# A helical minibinder against a DUF1232 domain-containing protein

The landmark of this site is a phenylalanine near the target's N terminus, clasped between the binder's second and third helices. The target is a DUF1232 domain-containing protein, and the binder is 70 residues long.

Target sequence: MRRSGSTMRRRLVRIFDRGRETIDQEGIRSALHRAGRTIGELERKGIPDVLRKIWEDVRDMYALLRDSLAGRYSVPFRTIAAIAVTLLYLANPLDLIPDFIPGVGYIDDVFIVTLCLRFIATDLQAYRRWRSKQEGAEGS

Starting binder: SKEDMKELKKLVKEGDVEKLLKFVNRLIKKKEGSKIAKIVKSIVKSFVRKVDDKEDTFIFLTFAAAALIQ

The predicted pose of the binder on its target:
């Protein structure tokens, strides 16, 4: 049985579960909204070269989160949470615009996004296949 | 901060998920009132309740700490 994991989870909840429970769906939707603004800004201003290699991955993470929240596609919560927090990380400098465009900040962003991509790799690959079929089937 | 990033790197090396969660909690309190901290707190709370995998939780908490340090 999963006794070790269950005991660890109860300890973690006790450590962290202070005060009133906050609805995680609202936080995740806020992460999506903030990410959409960041992506839109960078696409209008021009995507820095350091981010070009991973930009499609960032957009796919955004699209996966959006499709998941809309009920069009289902992934485990661990994947939703990882994408939401990673997109919040990317969007955080936008609340302090314009001071966060230097390449140094983007080096840190590439690392975090790459770590997230490894974490969600199986789900992202399946999502890309699903989306490709949707686009091919939209011959309406 | 640089001091917070140094502690994060140390905690990641140690691999102790309870210590890392306590660190995340301290970062949330340090940034009390921040919109980002409120959102991250909500997601972390749900993650520790819903995900029963020690390694997944540890990796996620690393993301959460990074988001809070920025």
């Amino acid at each position: 049985m999963r006794r070790s994991g269950s005991t660890m989870r109860r300890r973690l909840v006790r450590i962290f579960d202070r005060g009133r429970e906050t609805i995680d769906q609202e936080g995740i939707r806020s992460a999506l909204h903030r990410a959409g603004r960041t992506i839109g800004e960078l696409e209008r201003k021009g995507i820095p070269d350091v981010l070009r290699k991973i930009w499609e991955d960032v957009r796919d993470m955004y699209a996966l989160l959006r499709d998941s929240l809309a009920g069009r596609y289902s992934v485990p919560f661990r994947t939703i949470a990882a994408i939401a927090v990673t997109l919040l990380y990317l969007a955080n400098p936008l609340d302090l615009i314009p001071d966060f465009i230097p390449g140094v900040g983007y080096i840190d962003d590439v690392f975090i996004v790459t770590l997230c991509l490894r974490f969600i790799a199986t789900d992202l690959q399946a999502y890309r296949r699903w989306r490709s079929k949707q686009e091919g089937a939209e011959g309406s | 901060s640089k001091e917070d990033m140094k502690e994060l790197k140390k905690l990641v090396k140690e691999g102790d998920v309870e210590k890392l969660l306590k660190f995340v909690n301290r970062l949330i309190k340090k940034k009390e009132g921040s919109k980002i901290a409120k959102i991250v707190k909500s997601i972390v709370k749900s993650f520790v309740r819903k995900v029963d995998d020690k390694e997944d939780t540890f990796i996620f908490l690393t993301f959460a700490a990074a988001a809070l340090i920025q």

That phenylalanine, F16, forms a hydrophobic patch with target L12 and I15. The binder's third helix also reaches target R34 and F77, while its fourth lies against target V85, Y89 and F119. Every structure and every verdict on binding here comes from computation, not measurement.

## Along the third helix

The first design changes K to E at position 35 and V to L at position 48, and is predicted to bind far worse than the start. Binder K35 sits near the like charge of target R34, so glutamate looks attractive on paper, while binder V48 rests on target L12 and V13. The variant cannot be placed reliably on the target, leaving the loss unexplained.

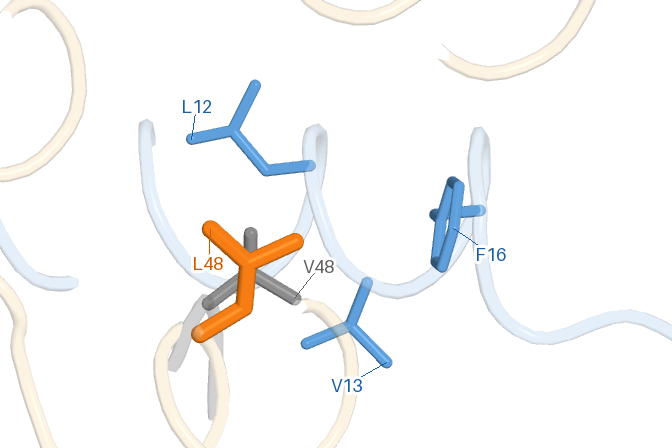
V to L at position 48, overlaid on the earlier pose, with the old side chain gray, the new one orange and target L12, V13 and F16 blue. The close-ups each come from a single predicted structure, whose polar contacts are dashed; some don't hold up in repeat predictions, and the text doesn't count them.

Pairing K to E at position 35 with I to T at position 36 also makes the modelled interaction much weaker. In the starting binder, I36 leans against target R34; the new side chains have no dependable placement. Glutamate at 35 is common to both designs and so falls under suspicion, though it is not tested alone.

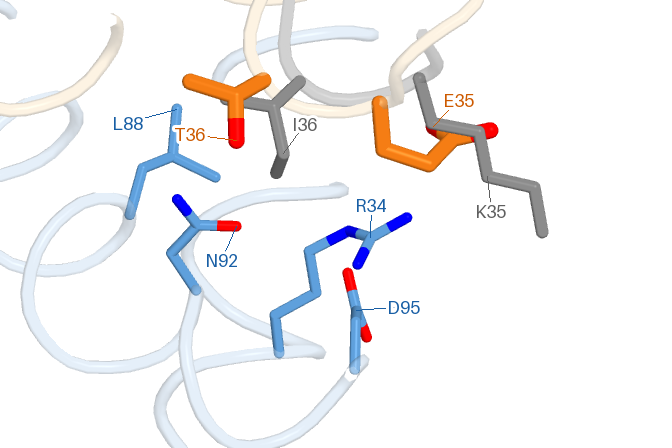
K to E at position 35 and I to T at position 36, overlaid on the earlier pose near target R34, L88 and N92.

Changing K to R at position 38 and V to L at position 48 is predicted to improve binding, and this becomes the working design. Neither residue at 38 keeps a steady hold on the target. At 48, leucine retains target L12 and trades V13 for F16, while binder Q70 picks up target N92. The longer aliphatic side chain plausibly fills the space beside the aromatic ring better, but its effect cannot be separated from the arginine's.

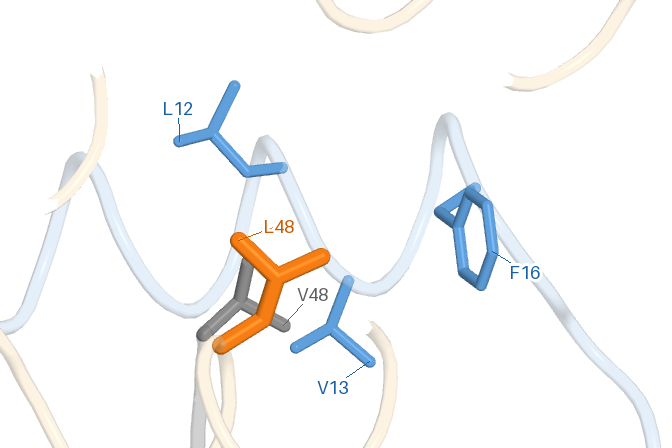
V to L at position 48, with target L12, V13 and F16.

## The connecting loop and the hydrophobic patches

With V to Y at position 17 and D to M at position 53, predicted binding falls far below the working design's. Binder V17, in the second helix, touches target L12, and binder D53, in the loop after the third helix, only grazes target M8. Tyrosine may be too bulky, or the loop may need its aspartate; without a trustworthy complex, both are guesses.

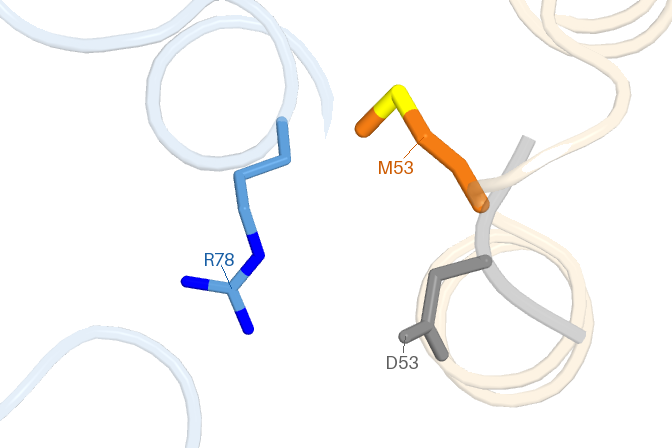
D to M at position 53, overlaid on the earlier pose near target R78.

A lone change, V to T at position 51, is predicted to impair binding severely. This loop valine lies against target R78, and with threonine no convincing arrangement emerges. The two side chains are nearly the same shape, with a hydroxyl replacing a methyl, so the likely cost is added polarity where the loop meets the arginine's long stem.

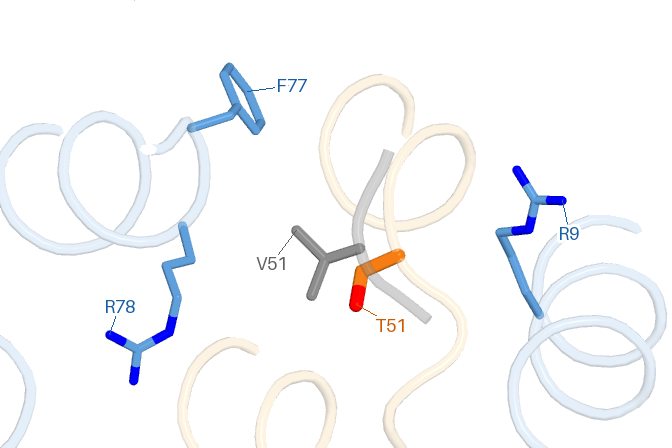
V to T at position 51, overlaid on the earlier pose among target R9, F77 and R78.

Next come L to N at position 48 and F to Y at position 63, and the modelled interaction gets far weaker. Binder L48 covers target L12 and F16, while binder F63, in the fourth helix, nestles among target A82, V85, L115, C116 and F119. The new contacts are uncertain, but each change brings a polar group to a greasy surface, where shedding water would probably go unrewarded.

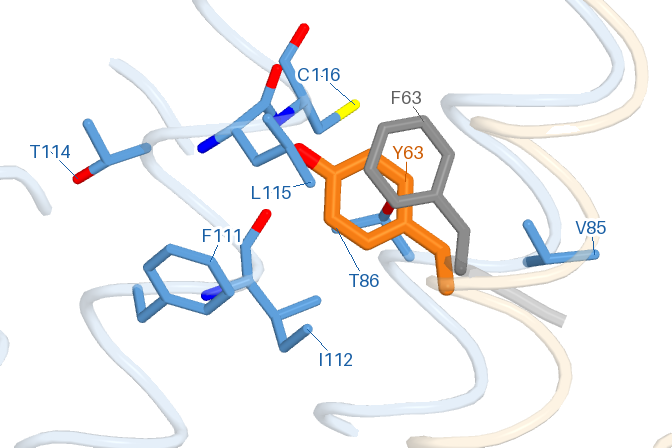
F to Y at position 63, overlaid on the earlier pose near target V85, I112, L115 and C116.

## The rim around target R34 and L88

A design with I to T at position 39 and Q to Y at position 70 is predicted to bind much worse. In the third helix, threonine keeps target G27 and L88 but loses S30. At the binder's C terminus, tyrosine keeps target Y89 and exchanges N92 for P93 and G105. Binder K35 also replaces I36 against target R34. Reduced hydrophobic cover at 39 could be responsible, as could the bulky terminal ring; fresh contacts alone do not ensure a gain.

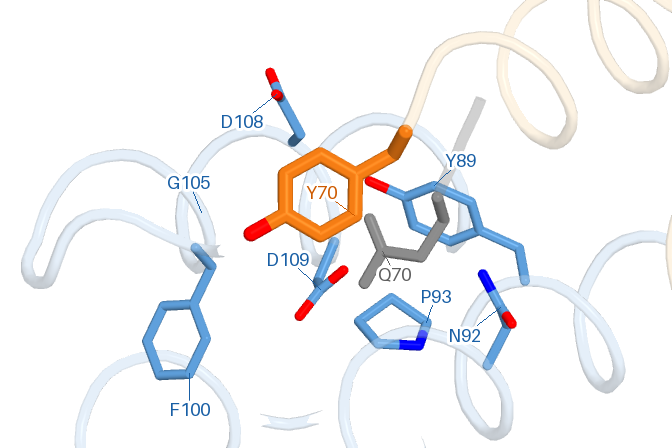
Q to Y at position 70, with target Y89, N92, P93 and G105.

On its own, I to T at position 36 strengthens the modelled interaction and joins the working design. Isoleucine lies against target R34 and N92, whereas threonine makes a hydrogen bond to R34. A small hydroxyl seems to suit this polar rim, even though distant contacts lapse, including the salt bridge from binder K45 to target D17. Both former partners of the glutamate at 35 have now appeared in improved designs, which implicates it further.

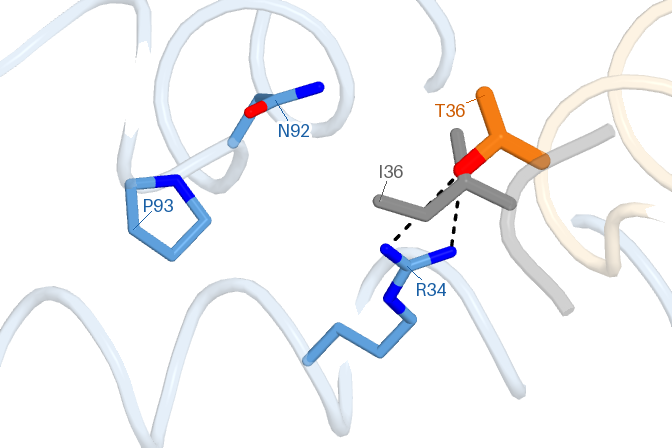
I to T at position 36, with target R34, N92 and P93.

Combining I to L at position 39 with V to W at position 51 is predicted to impair binding greatly. Leucine adds target S30 to G27 and L88, and tryptophan adds target P76 to R78. Between them, the hydrogen bond to target D24 passes from binder S46 to S42, which releases the backbone of target I23. Perhaps the larger ring or the altered branching nudges the third helix, but the contacts do not explain so large a loss.

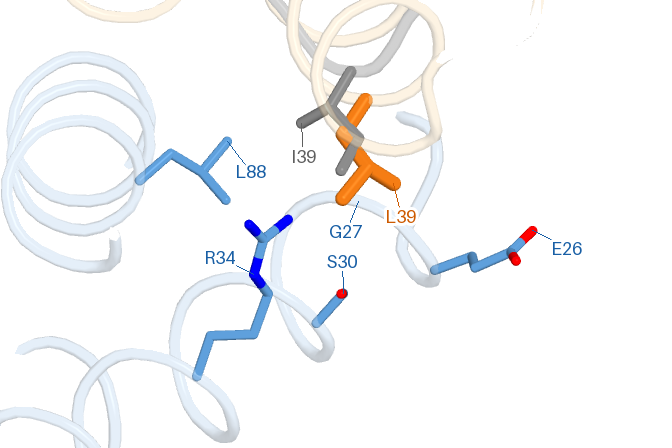
I to L at position 39, with target G27, S30 and L88.

## Into the fourth helix

The modelled interaction gets much weaker with D to Q at position 52 and D to Q at position 56. Binder D52, in the loop, forms a salt bridge with target R9, and binder D56, in the fourth helix, forms one with target R78. Afterwards Q52 merely brushes target S4 and R9, Q56 keeps only target F119, and binder S42 loses its hydrogen bonds to the target backbone. Removing negative charge opposite the arginines is the natural explanation, though neither aspartate is tested separately.

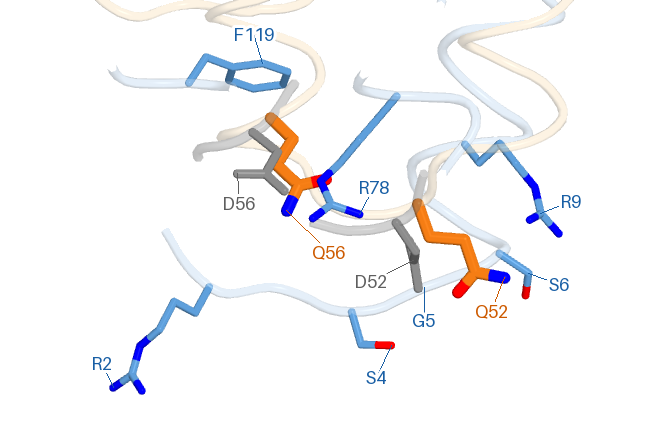
D to Q at positions 52 and 56, with target S4, R9, R78 and F119.

Changing A to P at position 66 and A to S at position 67 gives a design expected to bind far worse. Both alanines sit against target Y89, and binder A66 also meets target I112. No reliable complex is found. Proline lacks the backbone hydrogen a helix needs and may distort this last turn, while serine adds polarity to a close nonpolar contact.

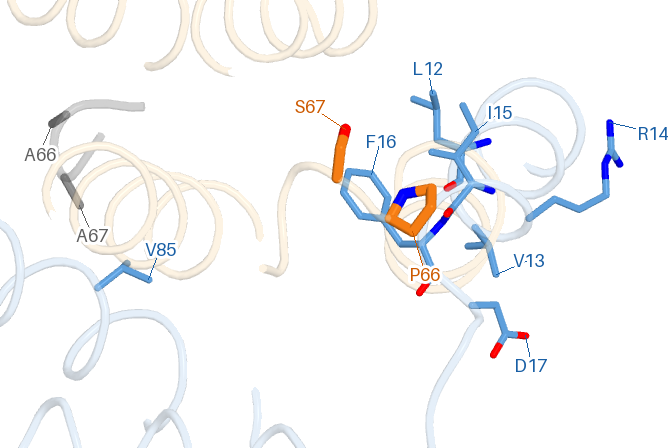
A to P at position 66 and A to S at position 67, overlaid on the earlier pose, with target L12, F16 and V85.

With T to I at position 62 and F to M at position 63, the binder is predicted to bind better, and both changes are carried forward. Isoleucine touches target L115 as threonine does, but with a wholly nonpolar side chain. Methionine keeps target A82, C116 and F119 while giving up V85 and L115. Among the shifts elsewhere, binder F47 gains target F119 and binder N25 regains target F16, while binder S46 lets go of target D24. A greasier residue beside a more flexible one may let the helices settle together, though the credit belongs to the pair.

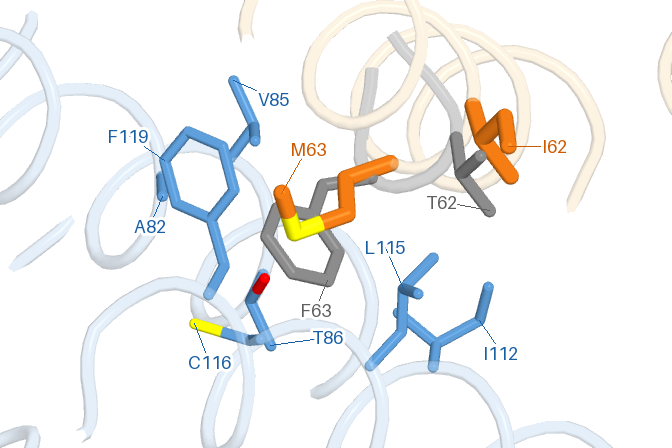
T to I at position 62 and F to M at position 63, with target A82, V85, L115, C116 and F119.

## The target's N-terminal helix

Changing V to T at position 17 leaves predicted binding about the same, so the working design keeps valine. Either residue touches target L12, although binder K50 loses target I23 and binder Q70 loses target N92. The same substitution is very costly at 51, suggesting that position 17 accommodates a hydroxyl more easily.

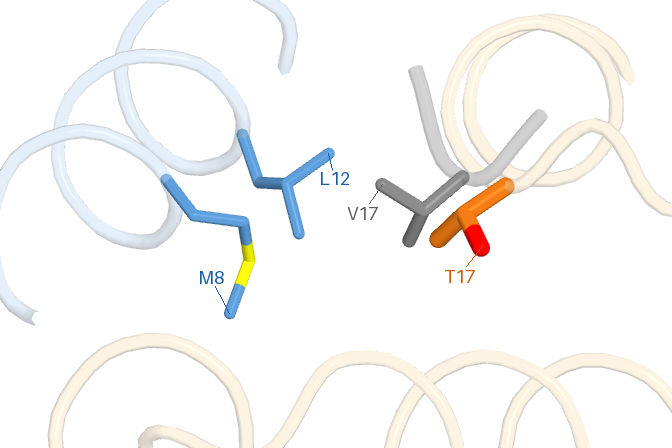
V to T at position 17, with target M8 and L12.

Together, L to F at position 48 and A to T at position 64 weaken the modelled interaction sharply. Binder L48 already fits against target L12 and F16, and binder A64 only just reaches target V85. Both replacements are larger, so crowding is plausible, but the variant's placement is too uncertain to show it.

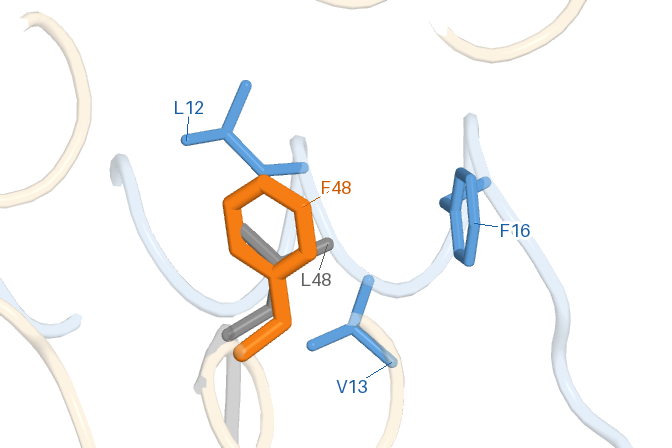
L to F at position 48, overlaid on the earlier pose beside target L12, V13 and F16.

A design carrying K to S at position 45 and K to M at position 54 is predicted to bind much worse. Binder K45 stretches along target F16 and D17 and hydrogen bonds to the backbone of target R20; binder K54 touches target M8. There is no credible new pose to inspect, but serine is probably too short to replace lysine's combination of nonpolar stem and polar tip.

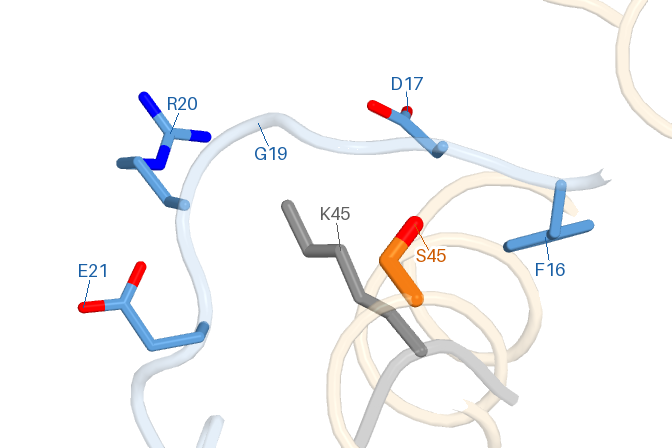
K to S at position 45, overlaid on the earlier pose beside target F16, D17 and R20.

## The target helix from A81 to Y89

Changing I to L at position 43 and A to N at position 66 is predicted to impair binding heavily. Binder I43, in the third helix, fits among target I28, A81 and V85, and binder A66 lies against target Y89 and I112. Leucine branches differently and asparagine is larger and polar, so either might spoil a snug fit. The model offers no firm arrangement to distinguish them.

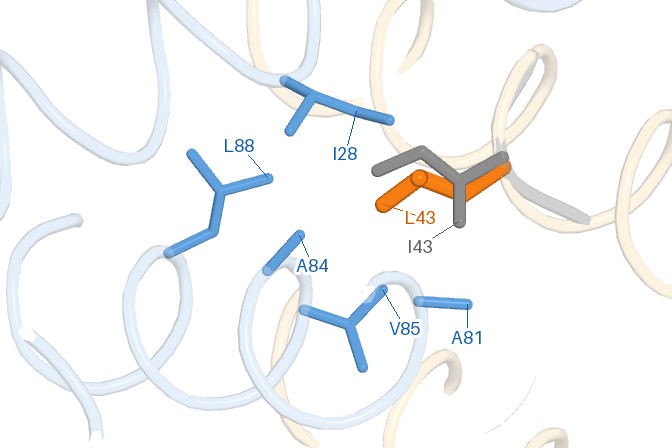
I to L at position 43, overlaid on the earlier pose among target I28, A81 and V85.

## The whole interface

The best design carries I to T at position 36, K to R at position 38, V to L at position 48, T to I at position 62 and F to M at position 63. It is predicted to bind far better than the start, with a confidently modelled interface.

Final binder: SKEDMKELKKLVKEGDVEKLLKFVNRLIKKKEGSKTARIVKSIVKSFLRKVDDKEDTFIFLIMAAAALIQ

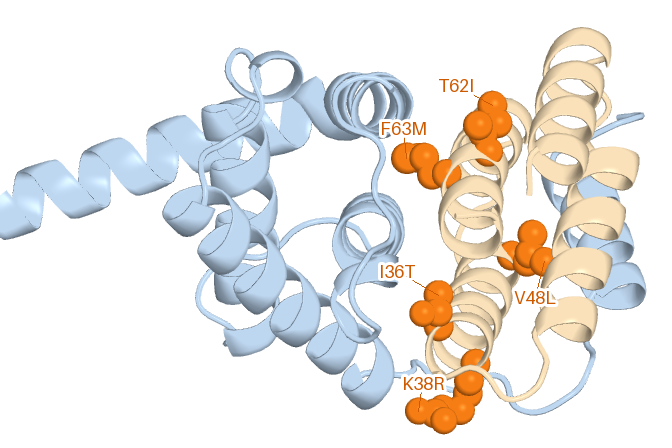
The final complex, with the target pale blue, the binder pale orange and the side chains that differ from the start as orange spheres.

The predictions favor a closely fitted hydrophobic face. Binder L21, V44 and L48 surround target F16, with a medium aliphatic side chain preferred at 48. Binder I43, F47 and F60 cover the region around target A81, nonpolar I62 and M63 meet target L115 and F119, and small alanines at 66 and 67 lie against target Y89.

Around that face, they favor threonine at 36 for target R34, a long lysine at 45, valine at 51, and aspartates at 52 and 56 facing target R9 and R78. They argue against threonine at 51 and probably glutamate at 35. Less certainly, because the changes come in pairs, they discourage polar groups in the hydrophobic patches, bulky rings at 48 or 51, and proline in the last helix.